User: The target is a bacterial DNA-binding protein with this sequence: MTLEALIVDGERAYPPRESEFTKEFWSELAQGRWITTQCTDCGKATFPPKLVCPHCWSTQVEWKALGATGTLYSWTRIHAAPAVFAAEAPYACGIVDLDCGIRLACRLVEDDGVPLTIGQPVEMVVLQYKDGPLFAARPRN

The starting design is a 69-residue minibinder: SPGNAEFYRSVLEKLQPFIEKHKGDDDFRAKLHEAIKELLADEPLTEEEYKEAVFDLMDLVMDYVAYNQ

The two are predicted to dock like this:
């Protein structure tokens, strides 16, 4: 499955710190692939991806496709952003509960004049900046 | 370090007694940070590897404690 990409003018304000391990996540996300690590010993997936399972400390983790649909658990709008984010303010961010059971924080994409509602269906999308990707969620019908 | 995952697991296993003893302390996070730095003090890590290891080990332990409340 490939996430829909939304083109964003400019560069990411806080580019992620990539390691030999995490560069797989970011390079795949840049191609629209939504993945994380899953432990083959306890069976649990975690987000963000981890090279050791935080549930059982197993080193037997694999990259697996992560489900991209879920529900909006909570959200807020940021009006007074730090200076590095000022060009993007105001913007929404929140907590998403993915259908697969993973909870994550991310930016939320809003339609003009359409309020976000706790519990609404959402889907993950890729925000394609000039210098690389970020992920966000948007309302889904 | 080479293969990071096995190195991290070995450090986490050394931290297990500390975690069980201190996980309820108000200053657990600060104590954990110092314990990790002490365990890594003699490891042959570049400055960048050291910073990454401290961050990742803090993150892994804090998640572990949260998941096993």

Where does it sit?

Expert: On a site made mostly of loops, chiefly the target's K50 to T59. Binder helix 1 lies against target L51, W57 and T59, while helix 3 covers V52, P54, H55 and W57 and forms salt bridges with R17 and K50. Every structure, and every rise, fall or tie in binding, is a computational estimate rather than a measurement.

User: In the first round, would Q16M in the binder be considered an affinity-maturing change?

Expert: No, it is predicted to erode affinity sharply. Q16 in helix 1 rests against target W57, but the methionine variant has no reliable placement. Methionine often suits aromatic neighbours, so that contact does not explain the drop.

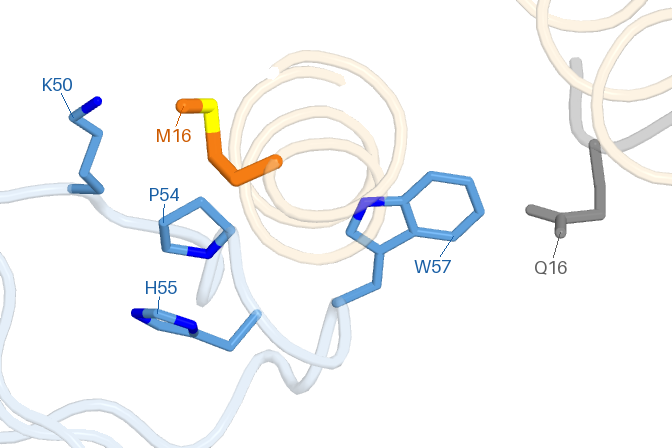
Q16M overlaid on the earlier pose near target K50, P54, H55 and W57, with the old side chain gray, the new one orange and target residues blue. Here and below, any dashes link polar atoms that lie close in one sampled model; the description keeps to bonds found in a majority of the models.

User: Does Q16R help or hurt?

Expert: It helps, in the prediction. Arginine keeps the contact with target W57, and binder Y64 now also reaches target H55. Arginine's flat, charged tip may suit the indole ring, though that is an inference. The Q16R design becomes the current lead.

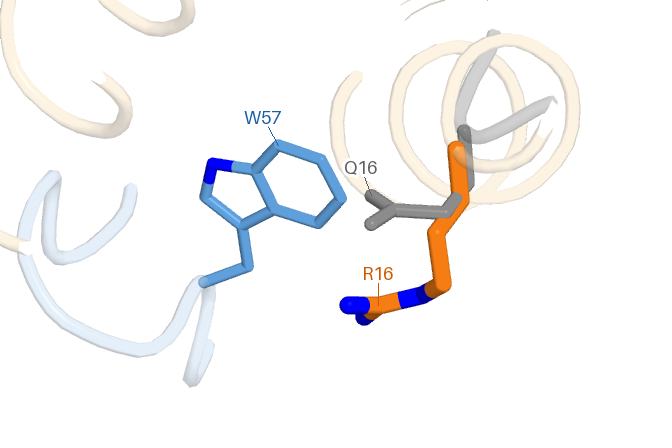
Q16R beside target W57.

User: What is the expected binding outcome of G24D?

Expert: Probably greatly diminished binding. G24 lies in a binder loop without lasting target contact, yet the variant finds no dependable pose. The loop may need a backbone shape that glycine adopts more easily than aspartate. G24 stays.

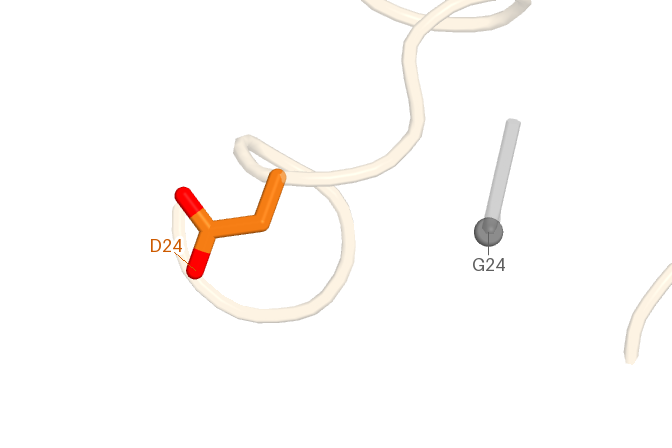
G24D overlaid on the earlier pose, with no target residue close enough to draw.

User: Is my colleague right that E6A+L12I+D59K binds more poorly than the current lead?

Expert: Yes, far more poorly by prediction, with no trustworthy pose. In the lead, E6 hydrogen-bonds to target T59, L12 leans on target W57, and D59 pairs with target K50. Alanine cannot make that hydrogen bond, and lysine could repel K50, but no single mutation can be blamed.

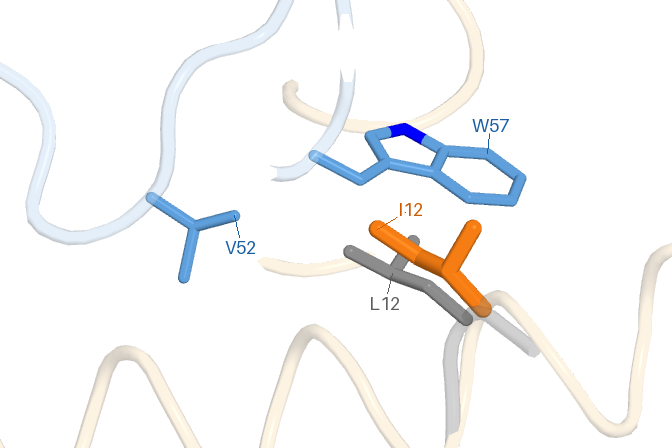
L12I overlaid on the earlier pose near target V52 and W57.

User: Would G3L+A30E+F55E be a gain or a loss for binding?

Expert: A predicted gain. Loop position 3 only grazes target L51, before and after, and position 30 in helix 2 stays clear of the target. Position 55 in helix 3 now brushes target R17, a plausible partner for glutamate, while binder A5 loses target L51. These small shifts neither explain the gain nor single out a mutation. All three join Q16R in the current lead.

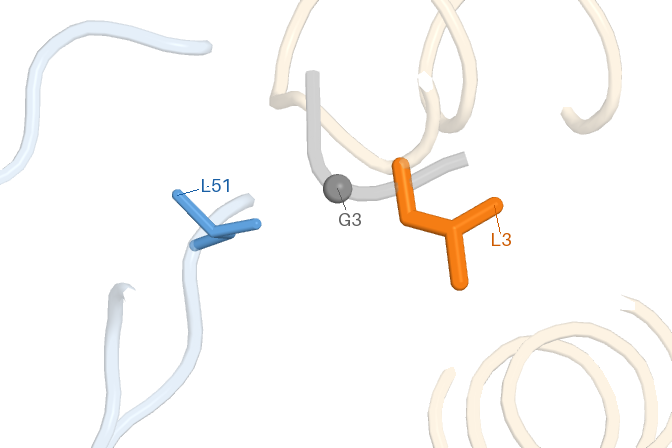
G3L beside target L51.

User: Is binding worse or better with L12K?

Expert: Much worse, as modelled. L12 in helix 1 presses against target W57, and with lysine no convincing complex emerges. A charge is probably costly in this nonpolar spot. Leucine stays.

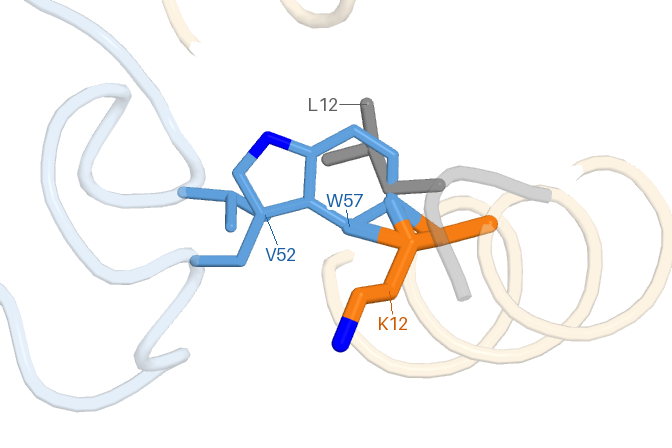
L12K overlaid on the earlier pose near target V52 and W57.

User: Would L60Y count as affinity-maturing?

Expert: No, predicted affinity stays flat. Like leucine, tyrosine at this helix 3 position sits against target K50, V52 and P54, and it adds hydrogen bonds to the backbone of L51 and V52. However, binder D63 and Y64 lose target P54, and Y64 also loses H55. The changes may cancel, and the lead keeps L60.

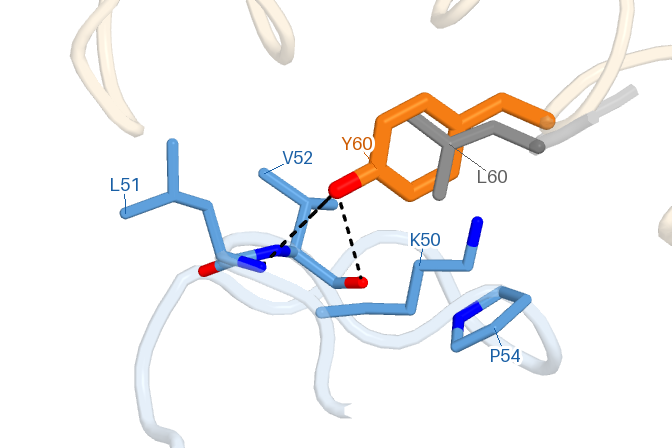
L60Y among target K50, L51, V52 and P54.

User: Does A5L+L12I+E13W help or hurt?

Expert: It hurts badly in the model. The pose shifts, taking these helix 1 positions with it: 5 moves from target T59 to E20, F21 and L51, 12 moves from W57 to V52, and 13 goes from resting on W57 to skimming it. Binder D56 picks up target R17 and S19, but binder R9 trades W57, including a backbone hydrogen bond, for L51, and L60 loses target K50. The new contacts apparently cannot replace the hold around W57.

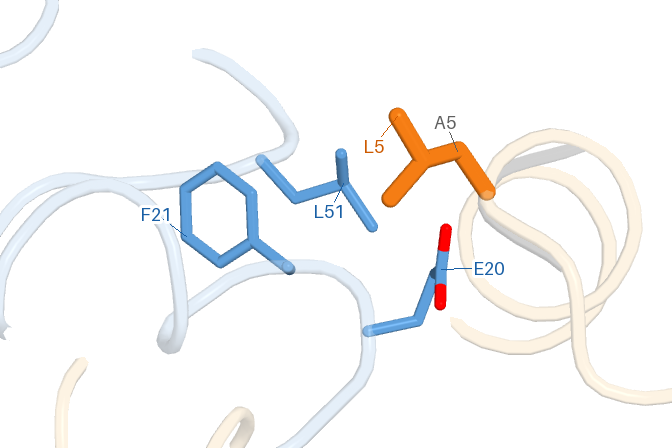
A5L near target E20, F21 and L51, with the old binder overlaid on the new pose.

User: What binding outcome is expected for R9K+Y50R+K51E?

Expert: Probably unchanged binding. Lysine at 9 does what arginine did, bonding to the backbone of target W57 and lying along W57 and T59, so either long, basic side chain seems to serve. In binder helix 3, position 50 stays off the target and the new E51 only brushes target R17. None is carried forward.

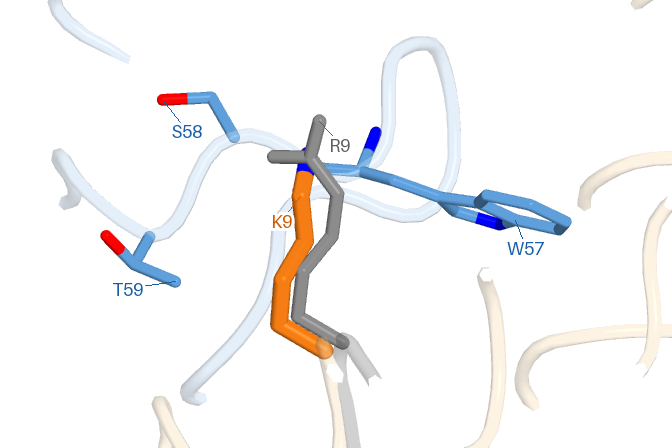
R9K beside target W57, S58 and T59.

User: My colleague thinks L3I+Y8R+R16K binds more poorly than the current lead. Is that true?

Expert: Yes, the prediction is much poorer, and the binder's placement becomes uncertain. In the lead, L3 grazes target L51, Y8 covers it, and R16 meets target W57. Replacing an aromatic ring with a charge beside a leucine could be costly, but Y8R is not tested alone.

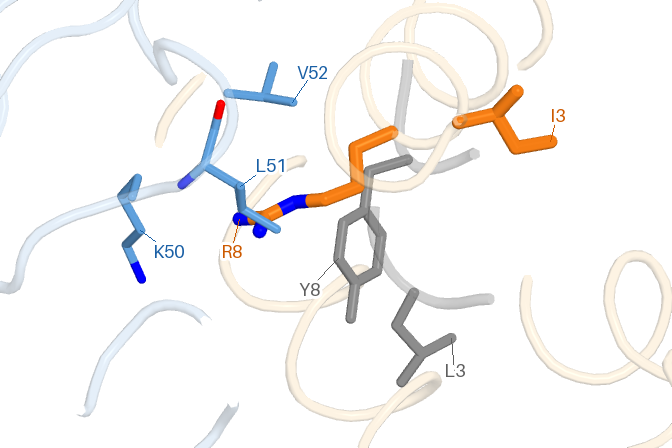
Y8R and L3I overlaid on the earlier pose near target K50, L51 and V52.

User: Would R16A be a gain or a loss?

Expert: Neither one, computationally. Alanine still touches target W57, though binder E13 loses W57 and Y64 loses target H55. Arginine's charged tip therefore looks dispensable, and neither size nor charge explains why methionine fared so badly here. The lead retains R16.

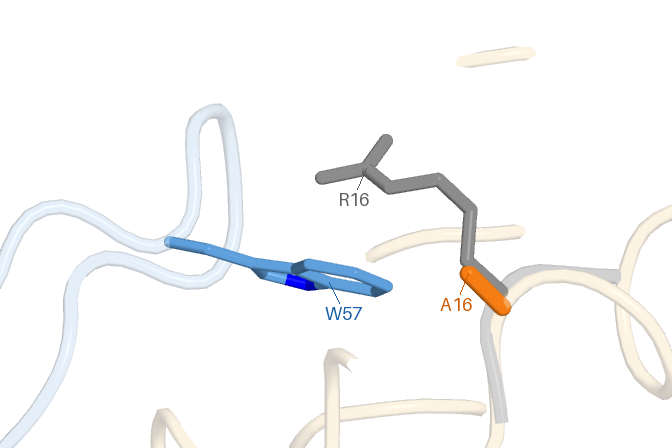
R16A beside target W57.

User: Is binding worse or better with L12W+R16I+D59Y?

Expert: It is predicted to be far worse, without a settled pose. The mutations replace L12 and R16, both against target W57, and remove the charge that pairs binder D59 with target K50. Crowding and the missing salt bridge are both possible causes.

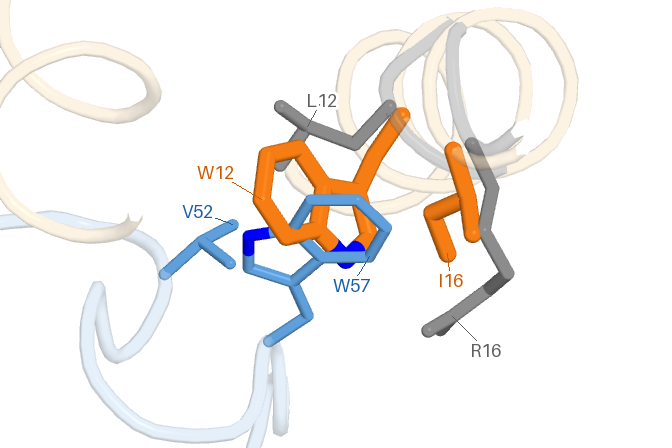
L12W and R16I overlaid on the earlier pose near target V52 and W57.

User: Would E52D mature affinity?

Expert: No, computed affinity holds level. E52 in helix 3 hardly reaches target S19, whereas aspartate lies against target R17 and forms a salt bridge with it, as binder D56 now does too. Meanwhile, binder Y64 loses target H55, and N68 loses its hydrogen bond to the H55 backbone. Gains at one end of the helix may offset losses at the other. E52 stays.

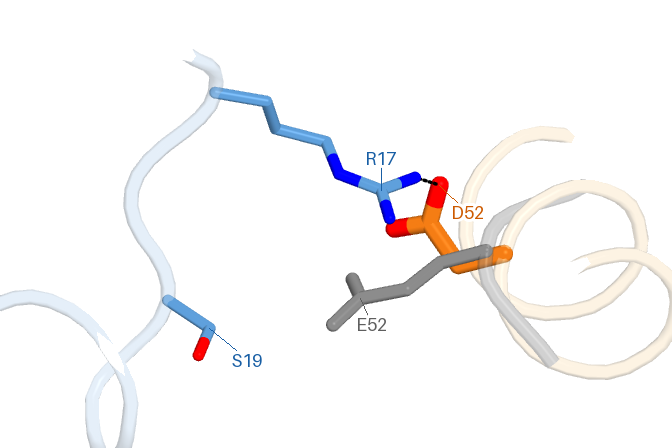
E52D near target R17 and S19.

User: Does L12F+E55H+D63P help or hurt?

Expert: It is expected to hurt severely, and no credible pose remains. In the lead, L12 meets target W57, E55 brushes target R17, and D63 rests on target P54. Proline could disrupt helix 3 and phenylalanine could crowd W57, but their effects cannot be separated.

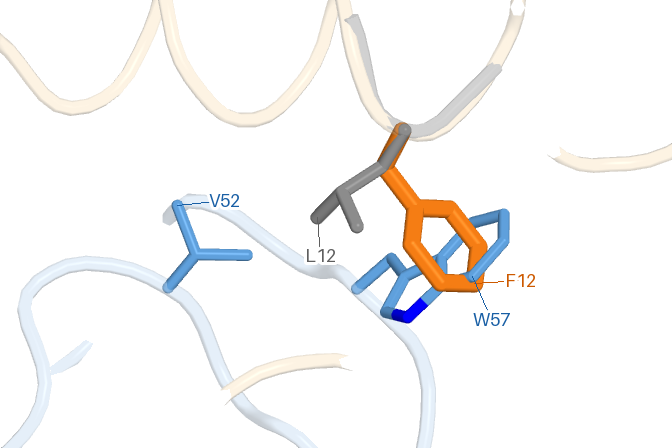
L12F overlaid on the earlier pose near target V52 and W57.

User: What is the expected outcome of L12I+D59E+Y67E?

Expert: Probably much weaker binding, with no well-defined complex. Besides altering L12 at target W57 and lengthening the acid that pairs with target K50, this removes the Y67 ring from target P54 and H55. Glutamate is presumably a poor cover for those rings, though any of the mutations could contribute.

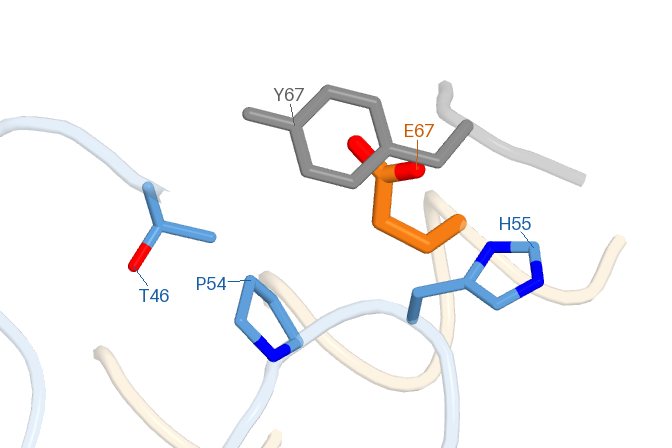
Y67E near target T46, P54 and H55.

User: Is it true, as my colleague thinks, that R9K+L12R+R16E binds more poorly than the current lead?

Expert: Yes, predicted binding falls steeply. R12 still touches target W57, but K9 keeps only target T59, losing W57 and its backbone hydrogen bond, and E16 leaves the target. Binder E13 and I19 also lose W57, while L60 and V61 gain it and A5 regains target L51. R9K was tolerated in another combination, so suspicion falls on the other two.

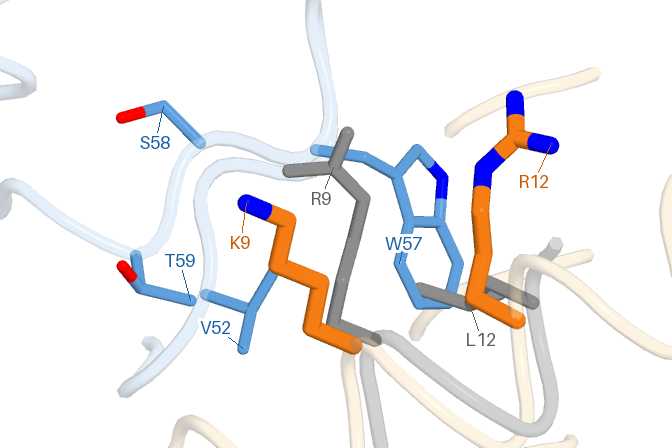
R9K and L12R near target V52, W57, S58 and T59.

User: Would L12I alone be a gain or a loss?

Expert: A predicted loss, though milder than in the combinations containing it. Isoleucine still meets target W57, but binder E13 loses W57, L60 loses target K50, and Y64 loses target P54. Branching next to the backbone may fit this helix less well and disturb neighbouring contacts. L12 stays.

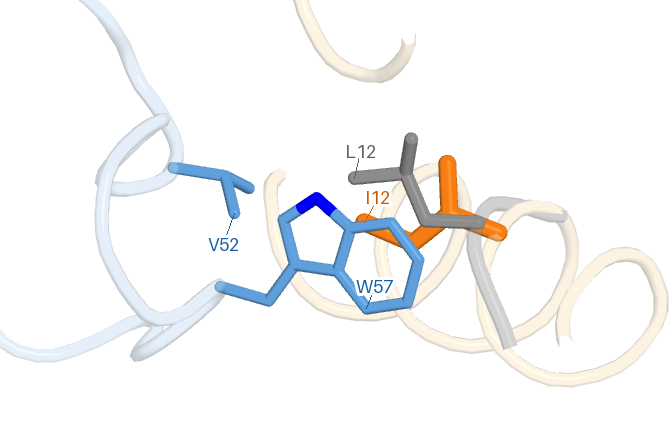
L12I beside target V52 and W57.

User: Which design comes out best overall?

Expert: The one carrying G3L+Q16R+A30E+F55E, which is predicted to bind better than the start and has a confidently modelled interface: SPLNAEFYRSVLEKLRPFIEKHKGDDDFREKLHEAIKELLADEPLTEEEYKEAVEDLMDLVMDYVAYNQ

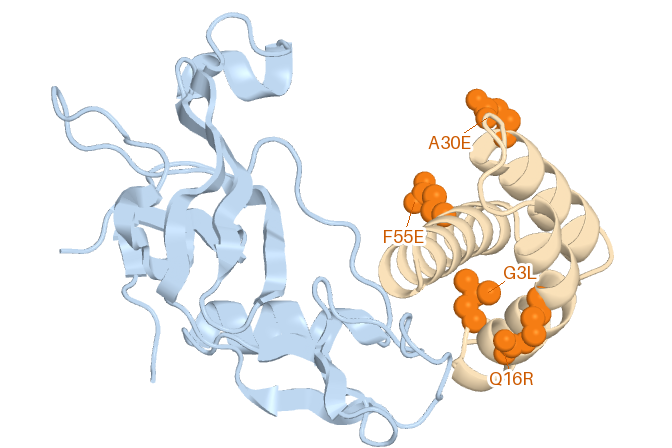
The final complex, with the target pale blue, the binder pale orange and side chains that differ from the start as orange spheres.

User: What does this target want from a binder?

Expert: The predictions favor surrounding target W57 with binder R9, L12, E13, R16, I19 and Y64. Leucine is preferred at 12: lysine and isoleucine each do worse alone, and every combination changing it does much worse. Position 9 appears to accept arginine or lysine, bonded to the W57 backbone. At 16, arginine or alanine is favored over glutamine, and methionine is strongly disfavored.

In helix 3, leucine or tyrosine at 60 suits target K50, V52 and P54. The best design also keeps acidic D59 at target K50, aromatic Y64 and Y67 over target P54 and H55, and Y8 of helix 1 on target L51, although none of these is tested alone.

The predictions argue against replacing loop G24 with aspartate and, less directly, against proline in helix 3. Extra salt bridges to target R17 or hydrogen bonds from position 60 bring no predicted benefit when contacts around target P54 and H55 slip in exchange.